A binder for this glutathione peroxidase from Varanus komodoensis faces a mixed surface, where leucines and other nonpolar residues on helices and strands lie beside loops carrying polar and charged groups. Covering nonpolar surface can pay, but stripping water from a polar group costs energy unless a partner replaces it. The binder, a nanobody, has to balance the two.

Target: MMRVVQKEDDFYSFKVVNIRGKLVSLDKYRGSVSLVVNVASECGYTDSHYKALQKLQRELGPYHFNVLAFPCNQFDQQEPNTNKEIETFARKTYQVTFPMFSKVAVKGTGAHPAFKYLTGENTVGTSAIQLRCN

Starting nanobody: QVQLQESGGGLVQAGGSLRLSCAVSGSSFIALEEGWYRQAPGKQREFVASIIFDGDTNYRDSVKGRFTISRDNAKNTVYLQMNSLKPEDTAVYYCNARIITRTGRATLSEYWGQGTQVTVSS

The structures and binding effects below, however plausible, are computed and have not been measured. Residues are numbered sequentially along each chain, not by an antibody scheme. Mutations are always in the nanobody, and each variant is compared with the baseline, the best design so far.

## Variant 1

What does D54E+G104I+R105Y do? In CDR2, D54 grazes target H49, A52 and L131. In CDR3, G104 brushes target Y63, while R105 hydrogen-bonds to target H64 and the backbone of target G31.

Result: Predicted affinity is much lower, and no reliable pose emerges. Losing the arginine's hydrogen bonds could contribute, but the three mutations cannot be separated.

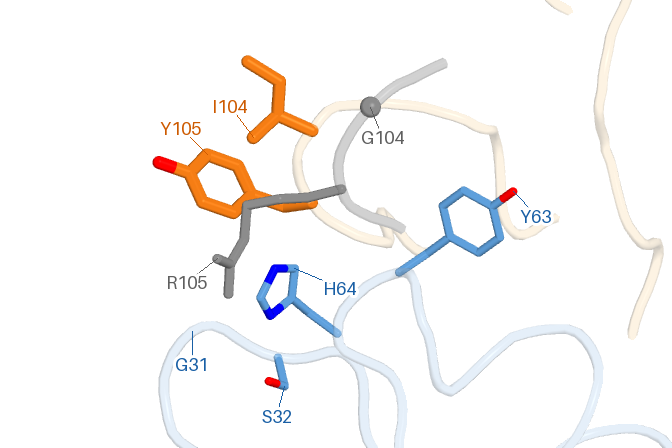
R105Y and G104I, laid onto the baseline pose near target G31, S32, Y63 and H64, with old side chains gray, new ones orange and target residues blue. Each close-up shows one of several predicted models, with close polar atoms joined by dashes; the discussion ignores those that don't recur across predictions.

## Variant 2

How does F53L+I100L+T107P fare? F53 in CDR2 rests against target L35, A52, L53 and L56. In CDR3, I100 contacts target L60 and F65, and T107 skims target V33.

Result: The combination is predicted to impair binding severely, leaving the pose uncertain. The leucines may fit these nonpolar patches poorly, or proline may distort CDR3.

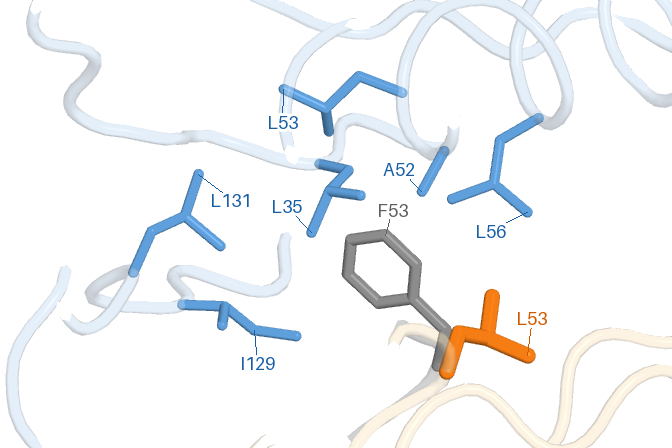
F53L, laid onto the baseline pose among target L35, A52, L53, L56, I129 and L131.

## Variant 3

What happens with D54S alone? The aspartate makes only glancing contact with target H49, A52 and L131.

Result: D54S is predicted to improve binding and joins the baseline. Serine touches the same residues lightly, along with target S48, so contacts hardly explain the gain. A small neutral group may be cheaper than a carboxylate to shield partly from water.

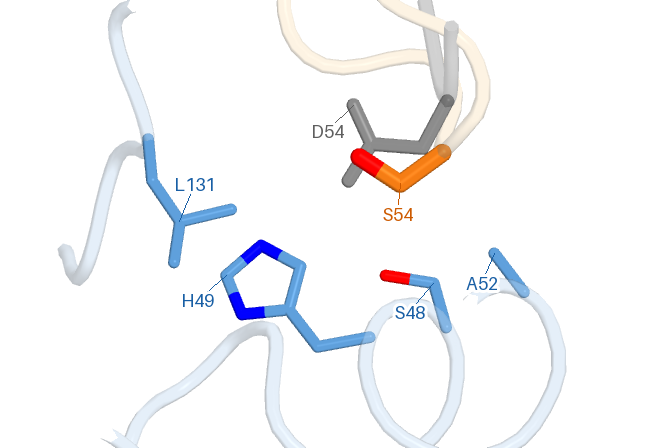
D54S beside target S48, H49, A52 and L131.

## Variant 4

What follows from L32Y+I52V+D56H? L32 in CDR1 contacts target L56 and I129, and I52 in CDR2 contacts target I129 and L131. D56 hydrogen-bonds to target H49 and the backbone of target R132.

Result: This variant is expected to reduce affinity sharply. The pose shifts, Y32 keeps only target I129, V52 has no stable contact, and H56 moves to target Y45 and N134. These new contacts apparently cannot replace the lost packing and hydrogen bonds.

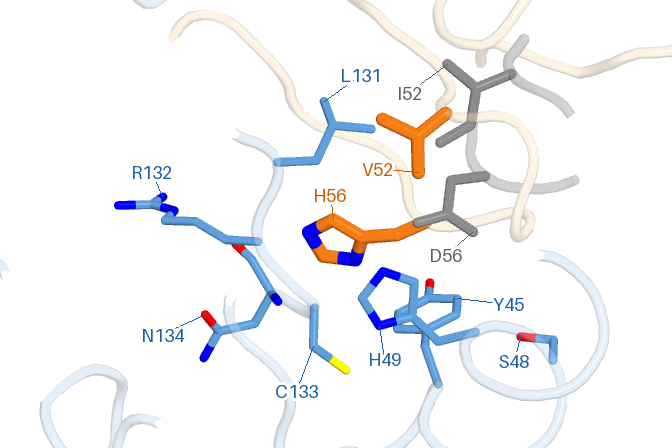
D56H and I52V near target Y45, H49, L131, R132 and N134.

## Variant 5

Does I30V+T101I+E110K matter? I30 in CDR1 lies against target L56, E59 and L60, whereas T101 and E110 in CDR3 have no lasting contact.

Result: Predicted affinity is essentially unchanged, so the baseline stays. V30 retains target L60, I101 remains free, and K110 just reaches target T126. The extra reach of isoleucine at position 30 seems dispensable.

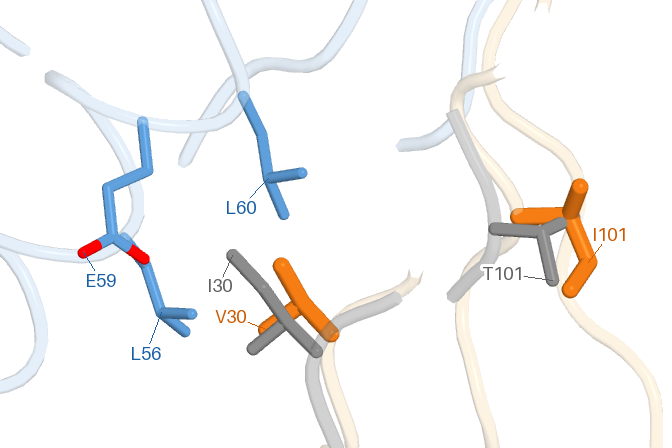
I30V and T101I, with target L56, E59 and L60.

## Variant 6

What is the effect of R98L? This CDR3 arginine donates a hydrogen bond to the backbone of target A128.

Result: Predicted affinity stays about level, and the mutation is not kept. L98 settles against target I129, so nonpolar contact may roughly offset the lost bond.

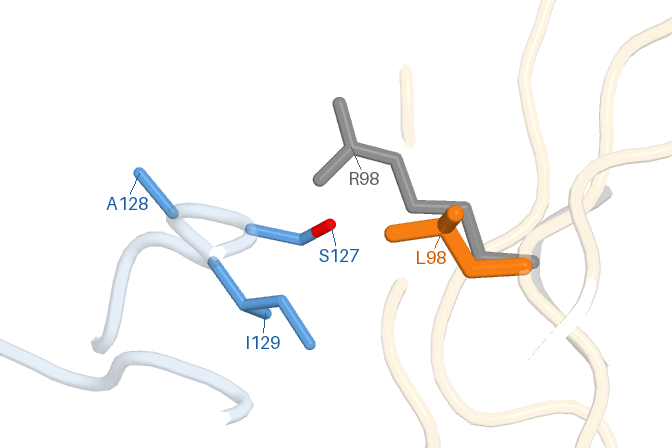
R98L beside target S127, A128 and I129.

## Variant 7

Where does I52L+R98Y+I100T lead? I52 contacts target I129 and L131, R98 bonds to the target A128 backbone, and I100 now rests on target L60.

Result: Predicted affinity falls steeply. L52 exchanges target L131 for M2, Y98 finds no steady partner, and T100 brings a hydroxyl-bearing side chain to target L60. Nanobody R102 gains a salt bridge to target E59, which seems insufficient to offset poorer packing.

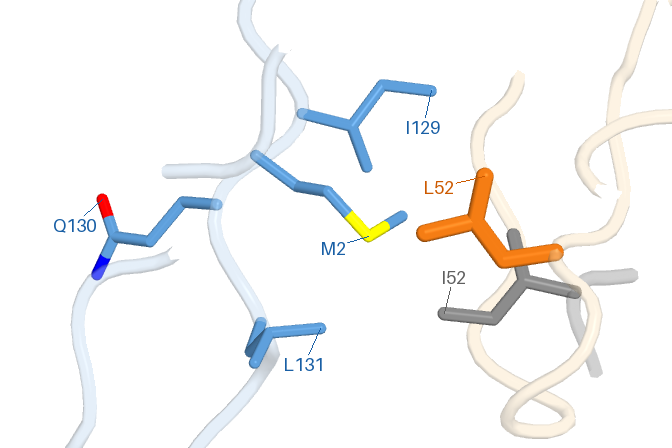
I52L near target M2, I129, Q130 and L131.

## Variant 8

How does the interface respond to E33I+F53E+R102D? E33 in CDR1 touches target I129, and F53 covers target M2, L35, A52, L53 and L56. R102 in CDR3 lies on target L60 and Y63 and bonds to the target E59 backbone.

Result: These mutations are predicted to impair binding greatly. In a different pose, I33 meets target L56 and F65, E53 only brushes target S127 and A128, and D102 loses contact. Burying a carboxylate in the nonpolar patch would be costly, which may explain the rearrangement.

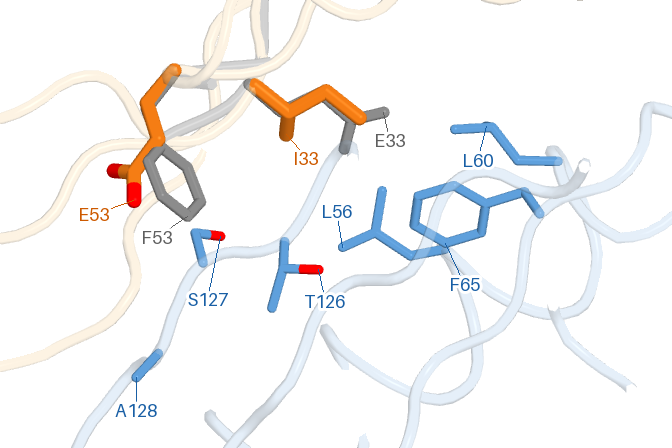
F53E and E33I, with the old binder laid onto the new pose, near target L56, L60, F65, S127 and A128.

## Variant 9

What does A106F change? A106 in CDR3 sits against target Y63, and their backbones share a hydrogen bond.

Result: A large drop in predicted affinity follows. F106 reaches target V33, L60, Y63 and F65, but the backbone bond disappears and nanobody I100 loses target L60. The ring probably pries CDR3 from its close fit, despite touching more residues.

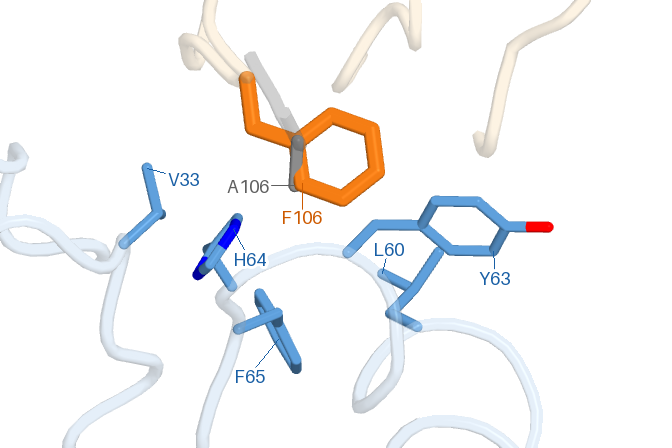
A106F among target V33, L60, Y63, H64 and F65.

## Variant 10

What comes of S54D+R98L+R105T? S54 lightly touches the target around H49 and A52, R98 bonds to the target A128 backbone, and R105 bonds to target G31 and H64.

Result: Predicted affinity is lower. D54 makes the same light contacts, and L98 lies on target S127 and I129. T105 still touches target H64 but trades the arginine's bonds for one to target K7. Since R98L alone is neutral, the restored aspartate, R105T or both are the likely cause.

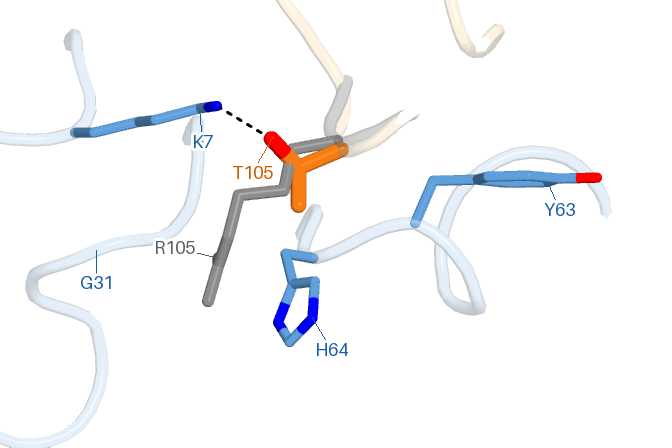
R105T near target K7, G31, Y63 and H64.

## Variant 11

How does F53M+S54V+T107E compare? F53 spans the nonpolar patch around target L35 and L56, S54 sits at its rim, and T107 grazes target K7.

Result: The set is expected to reduce affinity greatly. M53 holds only target A52 and L56, V54 presses on target H49 and A52, and E107 skims target V33. Flexible methionine may cover the patch less well than a ring, though it is not tested alone.

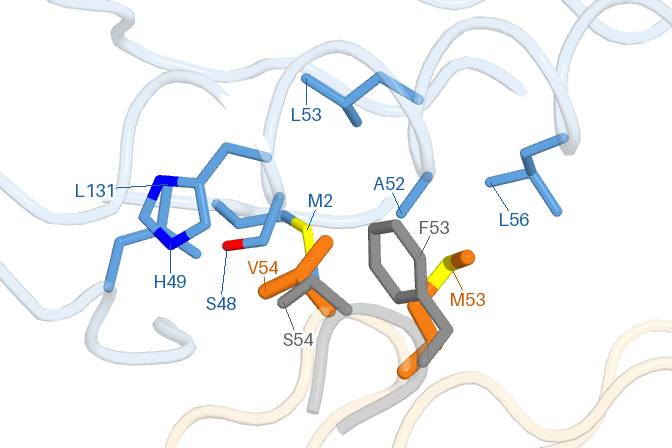
F53M and S54V near target M2, H49, A52, L53, L56 and L131.

## Variant 12

What about F53H by itself? The phenyl ring contacts target M2, L35, A52, L53 and L56.

Result: F53H is predicted to impair binding. Histidine keeps only target L56, and nanobody D56 loses its hold on target R132. A smaller, polar ring appears to suit this hydrophobic surface poorly.

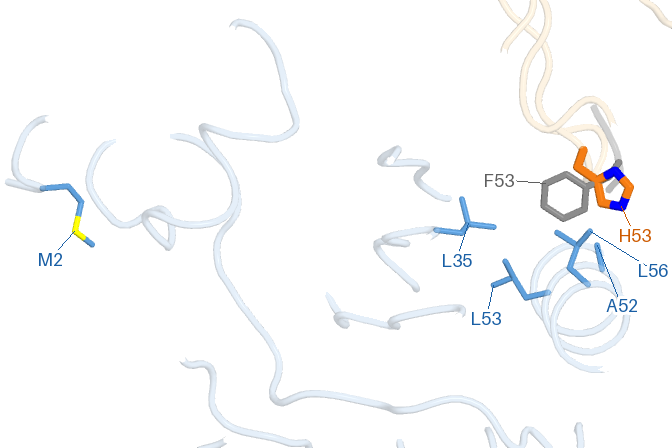
F53H with target M2, L35, A52, L53 and L56.

## Variant 13

What does I30L+E33Y+F53Y bring? I30 contacts target L56, E59 and L60, E33 touches target I129, and F53 occupies its nonpolar patch.

Result: Predicted affinity is far lower. The pose shifts, with L30 keeping only target L56 and Y33 meeting target L131. Y53 covers most of the patch, but nanobody I52 leaves target I129 and nanobody D56 leaves target R132. Added bulk may push these neighbors out of place.

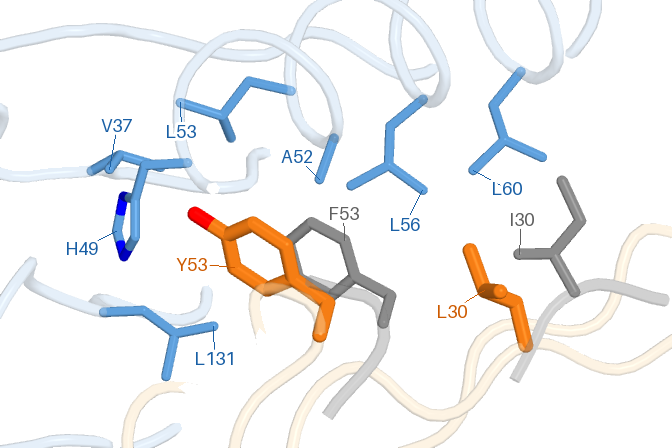
F53Y and I30L near target H49, A52, L53, L56, L60 and L131.

## Variant 14

How does F53Y+G104R+L108T behave? F53 lies in the same patch, while in CDR3 G104 brushes target Y63 and L108 contacts target V4.

Result: The variant is expected to reduce affinity. Y53 hydrogen-bonds to target H49, R104 makes only faint contact, and T108 moves to target V33, S127 and I129. The pose shifts and nanobody L32 loses target L56 and I129. Both Y53 variants shift, suggesting that the hydroxyl is awkward to accommodate, although neither isolates it.

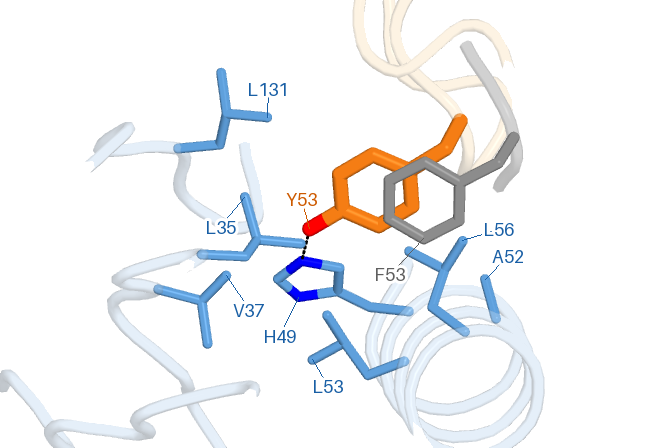
F53Y among target L35, H49, A52, L53, L56 and L131.

## Variant 15

What happens with I30V+R98L+I100V? Both isoleucines contact target L60, I30 also reaches target L56 and E59, and R98 bonds to the target A128 backbone.

Result: Predicted affinity is higher, and all three mutations enter the baseline. Both valines keep target L60, L98 lies on target S127 and I129, and nanobody L108 gains a backbone hydrogen bond to target Q6. Smaller side chains may let the loops seat better. I30V and R98L appeared earlier without benefit, so the gain could come from I100V or from the combination.

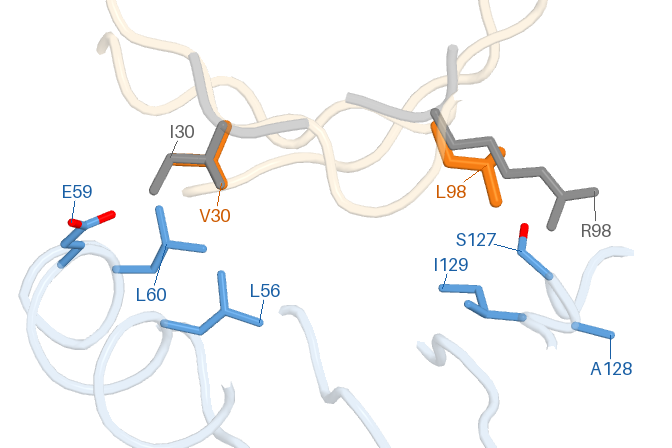
R98L and I30V with target L56, E59, L60, S127, A128 and I129.

## Variant 16

What is the effect of F53N? Phenylalanine still covers target M2, L35, A52, L53 and L56.

Result: This single mutation is predicted to impair binding severely. Asparagine retains only target L56, nanobody I52 loses target L131, and nanobody T57 loses its hydrogen bonds to target R132. A small amide probably leaves the patch unfilled and loosens the rest of CDR2.

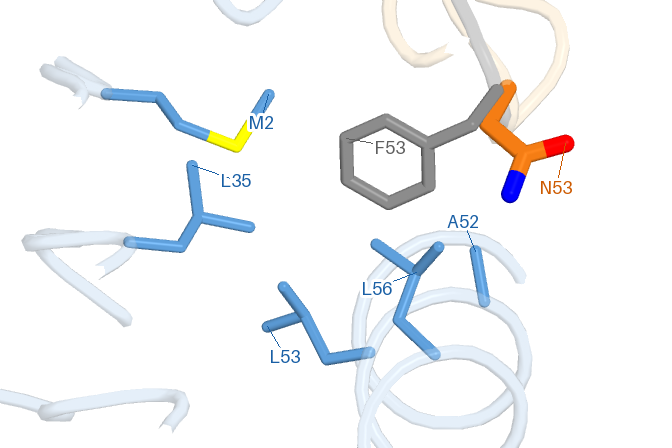
F53N with target M2, L35, A52, L53 and L56.

## What this target wants

The best design is variant 15, which carries I30V+D54S+R98L+I100V. Its predicted affinity is much higher than the starting nanobody's, and its interface is modelled with confidence.

Final nanobody: QVQLQESGGGLVQAGGSLRLSCAVSGSSFVALEEGWYRQAPGKQREFVASIIFSGDTNYRDSVKGRFTISRDNAKNTVYLQMNSLKPEDTAVYYCNALIVTRTGRATLSEYWGQGTQVTVSS

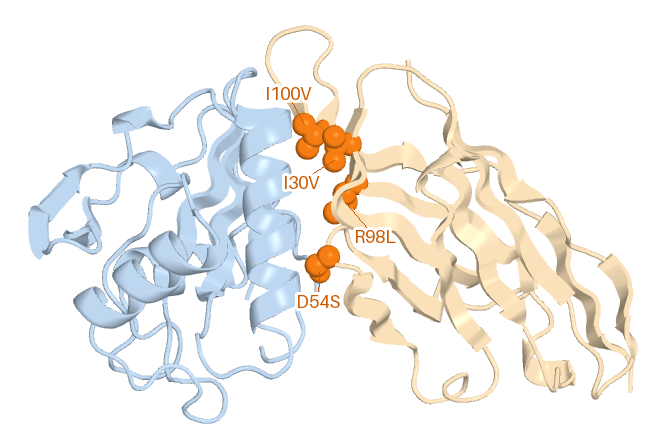
The final complex, with the target pale blue, the nanobody pale orange and side chains that differ from the start as orange spheres.

The predictions favor phenylalanine at nanobody position 53, covering target M2, L35, A52, L53 and L56. Around it they favor compact aliphatic side chains: nanobody L32, I52 and L98 against target I129, and nanobody V30 and V100 against target L60. Small, neutral serine is preferred to aspartate at nanobody position 54.

Polar anchors flank this core in the model, though their individual worth is untested. Nanobody D56 bonds to target H49 and R132, nanobody T57 to target R132, and nanobody R105 to target G31 and H64. The backbones of nanobody A106 and L108 bond to target Y63 and Q6.

The predictions argue against polar replacements for nanobody F53 and against a bulky ring at position 106. More broadly, they disfavor new contacts won by displacing the packing and backbone hydrogen bonds already in place.